Researcher: The surface this nanobody covers is a mostly helical patch, with a short loop, on a CARD domain-containing protein from Boreoeutheria.

The target sequence is: DKRLKEKRKIFVNSVSEDTVDNLLDDLLSEKVLNQEEIEIVKKTNVTTIAKACDLIDFVICKGSRVSQIFIDYICKRDSTLAYKLEFSSDLSNKKEGGPHSSSPHHL

The starting nanobody is: QLQLVESGGGLVQAGGSLRLSCTASGSSRSSGWFRQGPGKEREFVAYIKNRDGSTYYADSVKGRFTISRDNAKNTLYLQMNSLKSEDTAVYYCAAIGSGPSPELVWGKGTRVTVSS

How should I read the comparisons?

Modeller: Structures and binding changes alike are computed predictions, not measurements. Each candidate is made from the best design so far, the incumbent, and compared with it. Numbering is sequential along each chain, with no antibody scheme.

Researcher: Binder Ser101 only brushes target Cys61. Which better describes p.Ser101Tyr, a stronger binder than the start or a weaker one?

Modeller: Neither; it is predicted to bind about equally, so serine stays. The tyrosine grazes target Lys5 and Cys61, probably too lightly for its ring to add much.

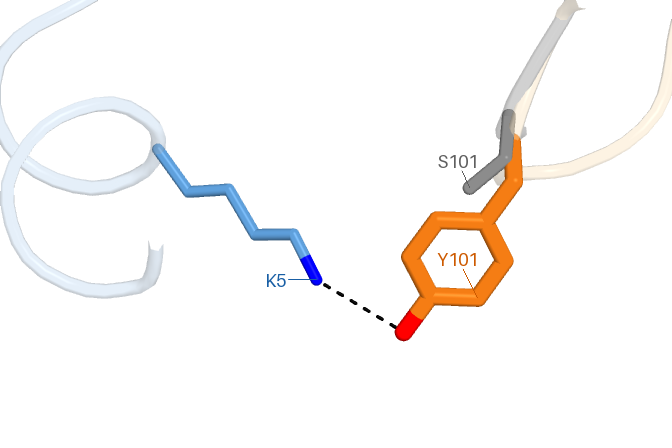
The p.Ser101Tyr swap near target Lys5, with the old side chain gray, the new one orange and target residues blue. These views use one predicted model apiece and draw its polar contacts as dashes; only those that persist from model to model count as bonds in the text.

Researcher: Binder Ser31 has no consistent contact, while Ile96 rests against target Ile40 and Phe58. With p.Ser31Met and p.Ile96Leu, would you call the result stronger or weaker?

Modeller: Far weaker in the prediction, with no reliable binding pose. Leucine branches differently and may fit that hydrophobic pair poorly, but the methionine could also be responsible.

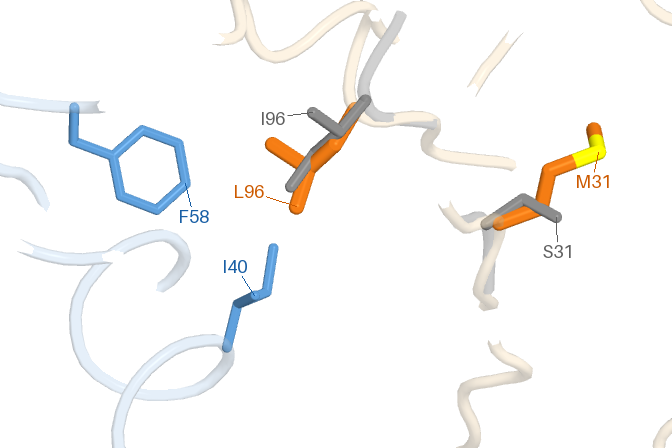
The p.Ile96Leu and p.Ser31Met swaps, laid onto the earlier pose, with target Ile40 and Phe58.

Researcher: Binder Lys49 lies against target Thr44 and hydrogen-bonds to its backbone and to Asn45. Binder Tyr56 sits on target Lys43 and Thr44. With p.Lys49Trp and p.Tyr56Gln, does the nanobody hold on any differently?

Modeller: Yes, it is predicted to lose much of its hold and cannot be placed confidently. Tryptophan lacks lysine's flexible, charged tip, and glutamine lacks tyrosine's broad ring. Either loss could matter.

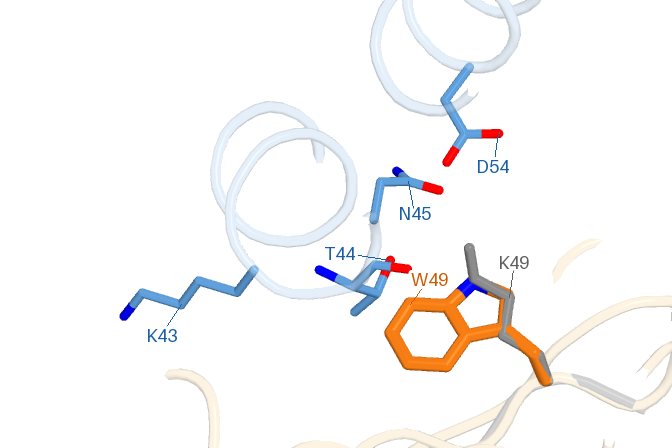
The p.Lys49Trp swap, overlaid on the earlier pose, with target Lys43, Thr44, Asn45 and Asp54.

Researcher: Take that same Tyr56, along with Ser101 at the edge of target Cys61. After p.Tyr56Glu and p.Ser101Asp, does binding go down?

Modeller: Yes, predicted binding falls sharply, and no dependable pose emerges. Two new negative charges may be unwelcome on this acid-rich surface, and the ring at 56 is again missing.

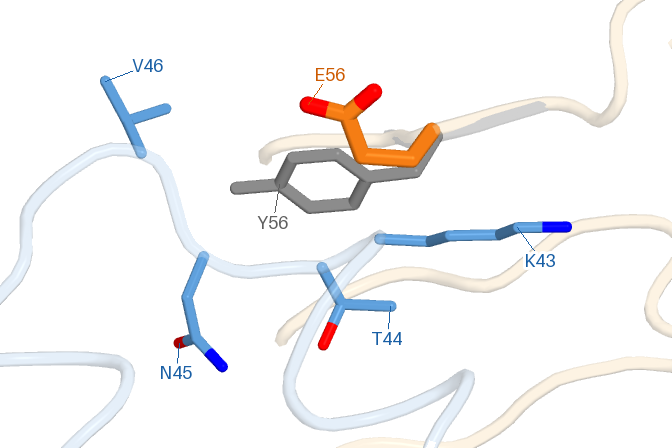
The p.Tyr56Glu swap on the earlier pose, beside target Lys43, Thr44, Asn45 and Val46.

Researcher: At those same positions, do p.Tyr56Arg and p.Ser101Gln make a stronger binder than the incumbent, or a weaker one?

Modeller: A much weaker one, as modelled, with its placement uncertain. Neutral, negative and positive replacements at 56 all accompany large losses, suggesting that the ring matters more than charge, although each comes with a second swap.

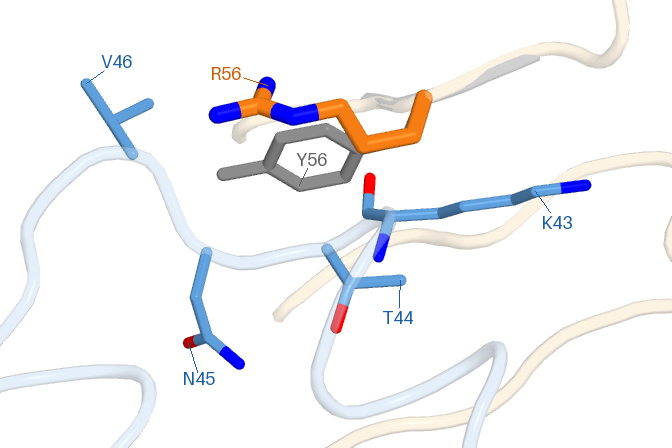
The p.Tyr56Arg swap on the earlier pose, beside target Lys43, Thr44, Asn45 and Val46.

Researcher: Binder Arg29 skims target Asp57, and binder Tyr47 leans on target Ile40 and Thr44. Would you call a candidate with p.Arg29His and p.Tyr47Asp stronger or weaker?

Modeller: Far weaker by prediction, without a trustworthy pose. A short, charged aspartate seems a poor cover for the target's hydrophobic Ile40, though its effect cannot be separated from the histidine's.

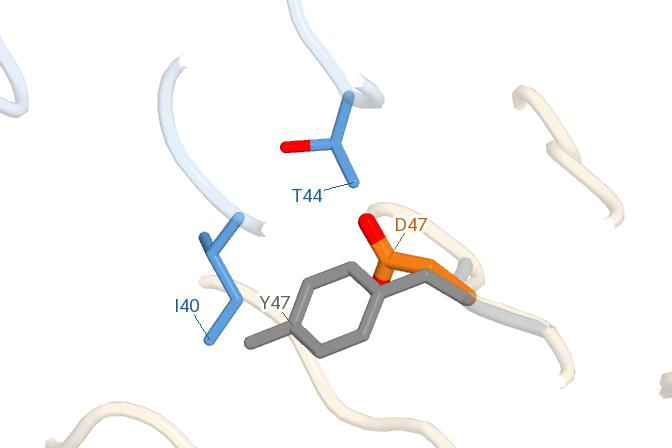
The p.Tyr47Asp swap, superimposed on the earlier pose, with target Ile40 and Thr44.

Researcher: Binder Pro102 makes only glancing contact with target Asp57 and Cys61. If we swap in p.Pro102Met, does the hold change?

Modeller: Yes, it is predicted to hold on better, and this becomes the incumbent. Met102 settles against target Asp57, Phe58 and Cys61, while binder Leu104 gains contact with target Glu36 and Glu37. The longer, flexible side chain probably covers surface that proline cannot reach.

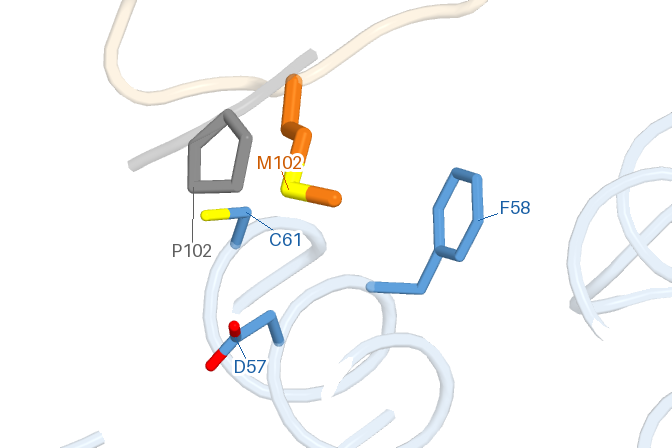
The p.Pro102Met swap with target Asp57, Phe58 and Cys61.

Researcher: Binder Leu104 now touches target Glu36, Glu37 and Ile40. Does binding drop after p.Leu104Tyr?

Modeller: Yes, computed binding drops steeply, leaving no reliable pose. The space that accommodates leucine may be too tight for a longer, rigid aromatic side chain.

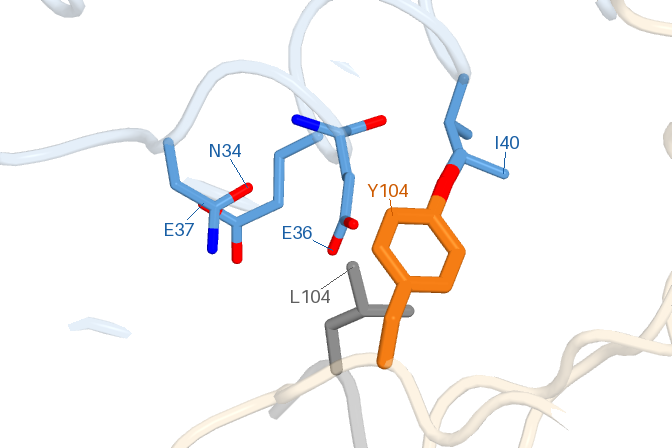
The p.Leu104Tyr swap with target Asn34, Glu36, Glu37 and Ile40.

Researcher: The incumbent's Lys49 has a salt bridge to target Asp54 besides its bonds to Thr44 and Asn45. Its Ile96 still meets target Ile40 and Phe58. Which describes p.Lys49His with p.Ile96Leu, stronger or weaker?

Modeller: Much weaker, the prediction says, and the pose is unresolved. Histidine is shorter and mostly uncharged, so it probably cannot reproduce lysine's bonds. However, Leu96 also appears in an earlier large loss and may contribute.

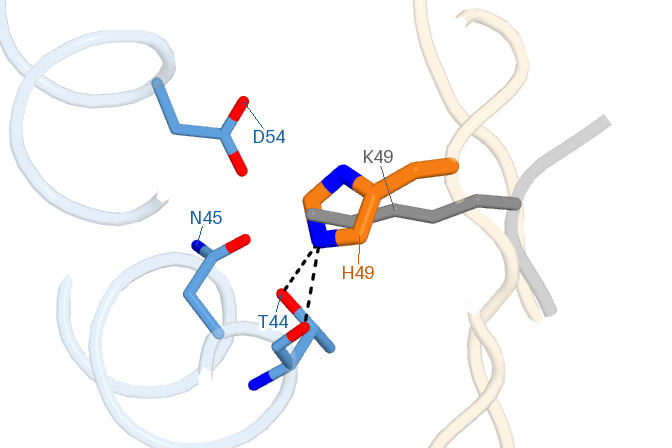
The p.Lys49His swap with target Thr44, Asn45 and Asp54.

Researcher: Binder Glu103 touches target Cys61 in the starting design but has no persistent contact in the incumbent. Would p.Glu103Val leave it stronger or weaker?

Modeller: Far weaker, as computed, with no convincing placement. The contacts do not explain this. Glutamate might help set the shape of the loop carrying binder Met102 and Leu104.

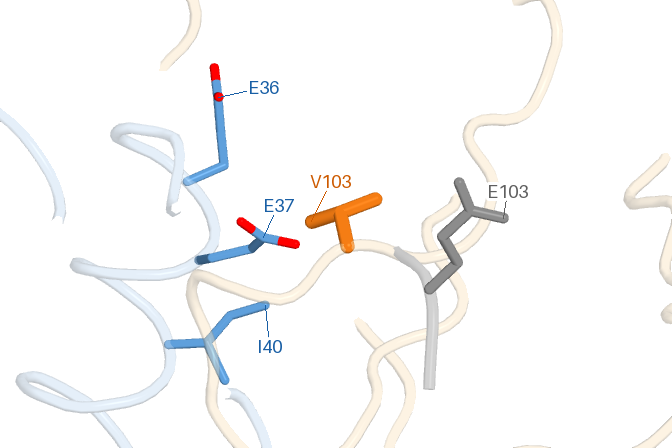
The p.Glu103Val swap, laid onto the earlier pose, with target Glu36, Glu37 and Ile40.

Researcher: Binder Pro100 just reaches target Cys61. With p.Pro100Ala, does the nanobody grip any differently?

Modeller: Not really; the predicted grip is about the same, and the incumbent keeps proline. Alanine makes no regular contact, suggesting that proline's light touch contributes little.

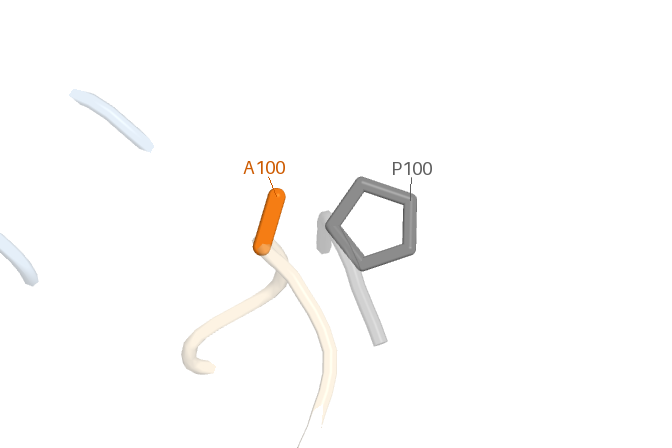
The p.Pro100Ala swap, with the old binder laid onto the new pose.

Researcher: Binder Arg29 has no lasting target contact in the incumbent. After p.Arg29Val, does binding go down?

Modeller: Yes, modelled binding falls a long way, and no pose is credible. Direct contacts offer no explanation. Arginine may support its own loop or attract the acidic patch from a distance. Its loss could also account for the earlier result with Asp47 in the binder.

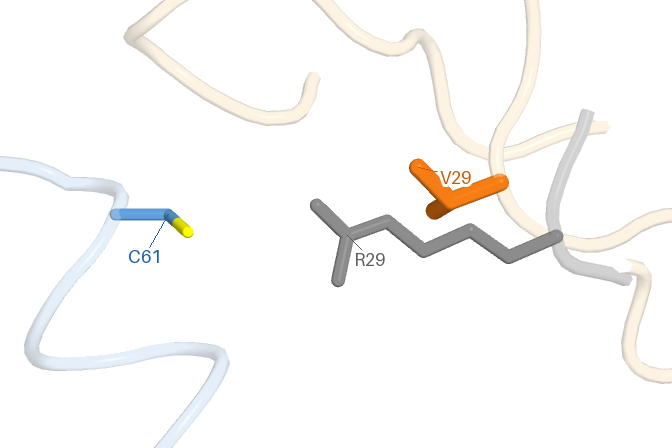
The p.Arg29Val swap with target Cys61.

Researcher: Binder Ser28 has no stable contact, while Met102 covers target Asp57, Phe58 and Cys61. Is the candidate with p.Ser28Pro and p.Met102Pro a stronger binder or a weaker one?

Modeller: A weaker one, by prediction. Pro28 gains no consistent contact, and Pro102 keeps only target Cys61. That fits methionine's earlier advantage over proline, though the swap at 28 may play a part.

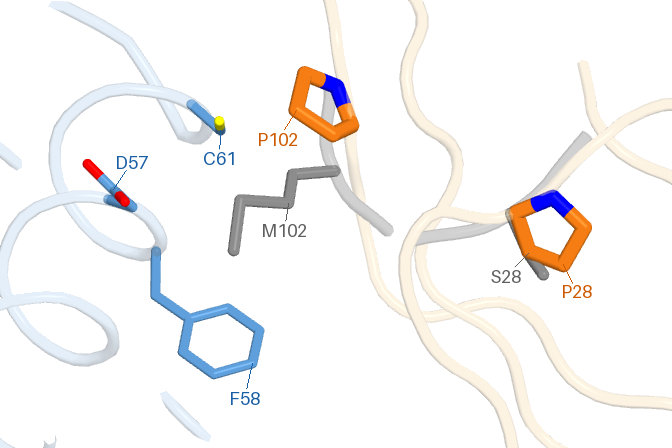
The p.Met102Pro and p.Ser28Pro swaps with target Asp57, Phe58 and Cys61.

Researcher: Binder Tyr47 still lies over target Ile40 and Thr44. If p.Tyr47Ala is made alone, is the result stronger or weaker?

Modeller: Weaker in the model. Alanine scarcely reaches target Thr44 and loses Ile40. Binder Tyr56 also loses a hydrogen bond to the target's Thr44 backbone, and binder Leu104 loses target Glu37. The ring seems both to cover the target and to help seat other contacts.

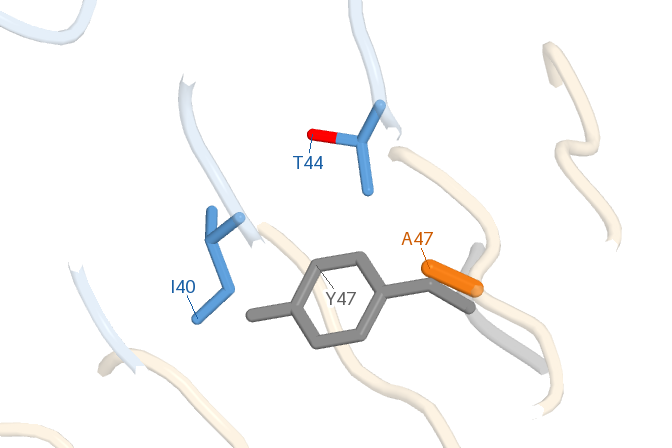
The p.Tyr47Ala swap with target Ile40 and Thr44.

Researcher: Suppose that tyrosine changes together with Pro100, which grazes target Cys61. Do p.Tyr47Gln and p.Pro100Tyr alter the hold?

Modeller: Yes, the expected hold is far poorer, with no clear pose. Glutamine may be a poor substitute for the ring. Tolerance of alanine at 100 does not guarantee room for tyrosine, so either swap could contribute.

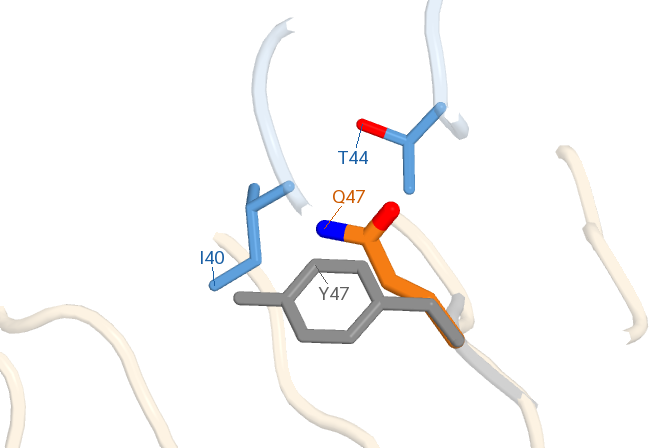
The p.Tyr47Gln swap, overlaid on the earlier pose, with target Ile40 and Thr44.

Researcher: Binder Lys49 links target Thr44, Asn45 and Asp54, and Pro100 keeps its light touch on target Cys61. Does binding fall after p.Lys49Arg and p.Pro100Ala?

Modeller: Yes, predicted binding falls. Arginine keeps the Asp54 salt bridge and the Thr44 backbone bond and adds another hydrogen bond to Thr44, but loses the Asn45 bond and the close fit against Thr44. Since p.Pro100Ala alone changes little, arginine is the likely cause, suggesting that shape matters alongside charge.

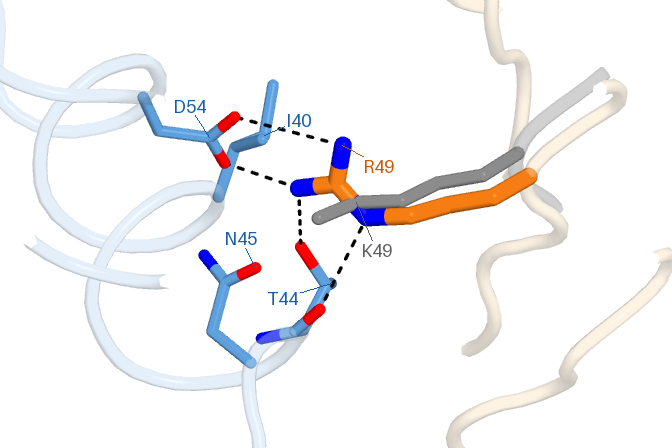
The p.Lys49Arg swap with target Ile40, Thr44, Asn45 and Asp54.

Researcher: Binder Ser98 makes no sustained contact, and Met102 rests on target Asp57, Phe58 and Cys61. With p.Ser98Gly and p.Met102His, would you say stronger or weaker?

Modeller: Stronger, as predicted, and both swaps enter the incumbent. His102 lies against target Asp57 and Phe58, gives up Cys61 and hydrogen-bonds to Asp54. Gly98 has no regular contact. Binder Tyr56 loses its bond to the target's Thr44 backbone, and binder Leu104 loses target Glu36. Histidine's polar ring plausibly suits this acidic and aromatic spot, but glycine may help the loop adjust, so neither gets sole credit.

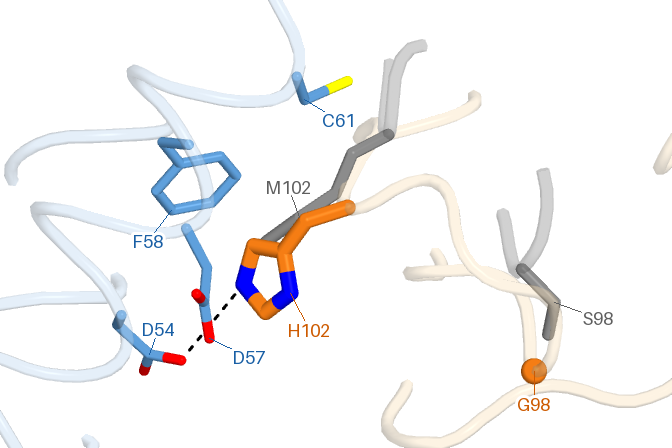
The p.Met102His and p.Ser98Gly swaps with target Asp54, Asp57, Phe58 and Cys61.

Researcher: With binder His102 engaging target Asp54, Asp57 and Phe58, and Tyr47 on target Ile40 and Thr44, do p.Tyr47Leu and p.His102Thr change the hold?

Modeller: Yes, much of the predicted hold is lost, and the pose is undetermined. Leucine is hydrophobic but lacks tyrosine's flat face, while threonine may be too short to span histidine's contacts. Their effects cannot be separated, and neither is kept.

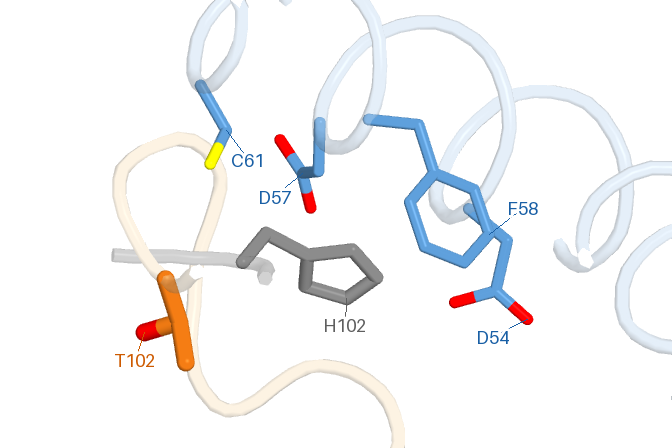
The p.His102Thr swap on the earlier pose, with target Asp54, Asp57, Phe58 and Cys61.

Researcher: Which design is best overall?

Modeller: The one differing from the start by p.Ser98Gly and p.Pro102His. Its predicted binding is far better than the start's, and its modelled interface is moderately confident.

Its sequence is: QLQLVESGGGLVQAGGSLRLSCTASGSSRSSGWFRQGPGKEREFVAYIKNRDGSTYYADSVKGRFTISRDNAKNTLYLQMNSLKSEDTAVYYCAAIGGGPSHELVWGKGTRVTVSS

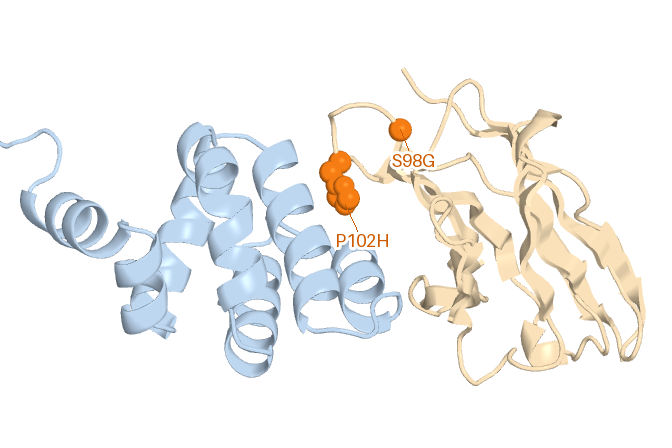
The whole final complex, with the target pale blue, the binder pale orange and side chains that differ from the start as orange spheres.

Researcher: What does this target want from a binder?

Modeller: The predictions favor aromatic and hydrophobic cover over target Ile40, Thr44 and Phe58, supplied by binder Tyr47, Tyr56, Ile96 and Leu104. The evidence for 56 and 96 comes only from paired swaps. They favor lysine at 49, bonding to target Thr44, Asn45 and Asp54. At 102 they favor a side chain that reaches target Asp57 and Phe58: methionine or, better when paired with Gly98, histidine, which also bonds to Asp54.

Binder Phe34, Arg42 and Trp106 meet target Glu36, the arginine through a salt bridge, and binder Phe44 covers target Glu39, Lys43 and Thr44, though no candidate tests these positions. The predictions argue against removing the ring at 47, replacing Lys49 even with arginine, or putting tyrosine at 104. They also favor keeping Arg29 and Glu103, where valine is costly even though neither residue has a consistent target contact to lose.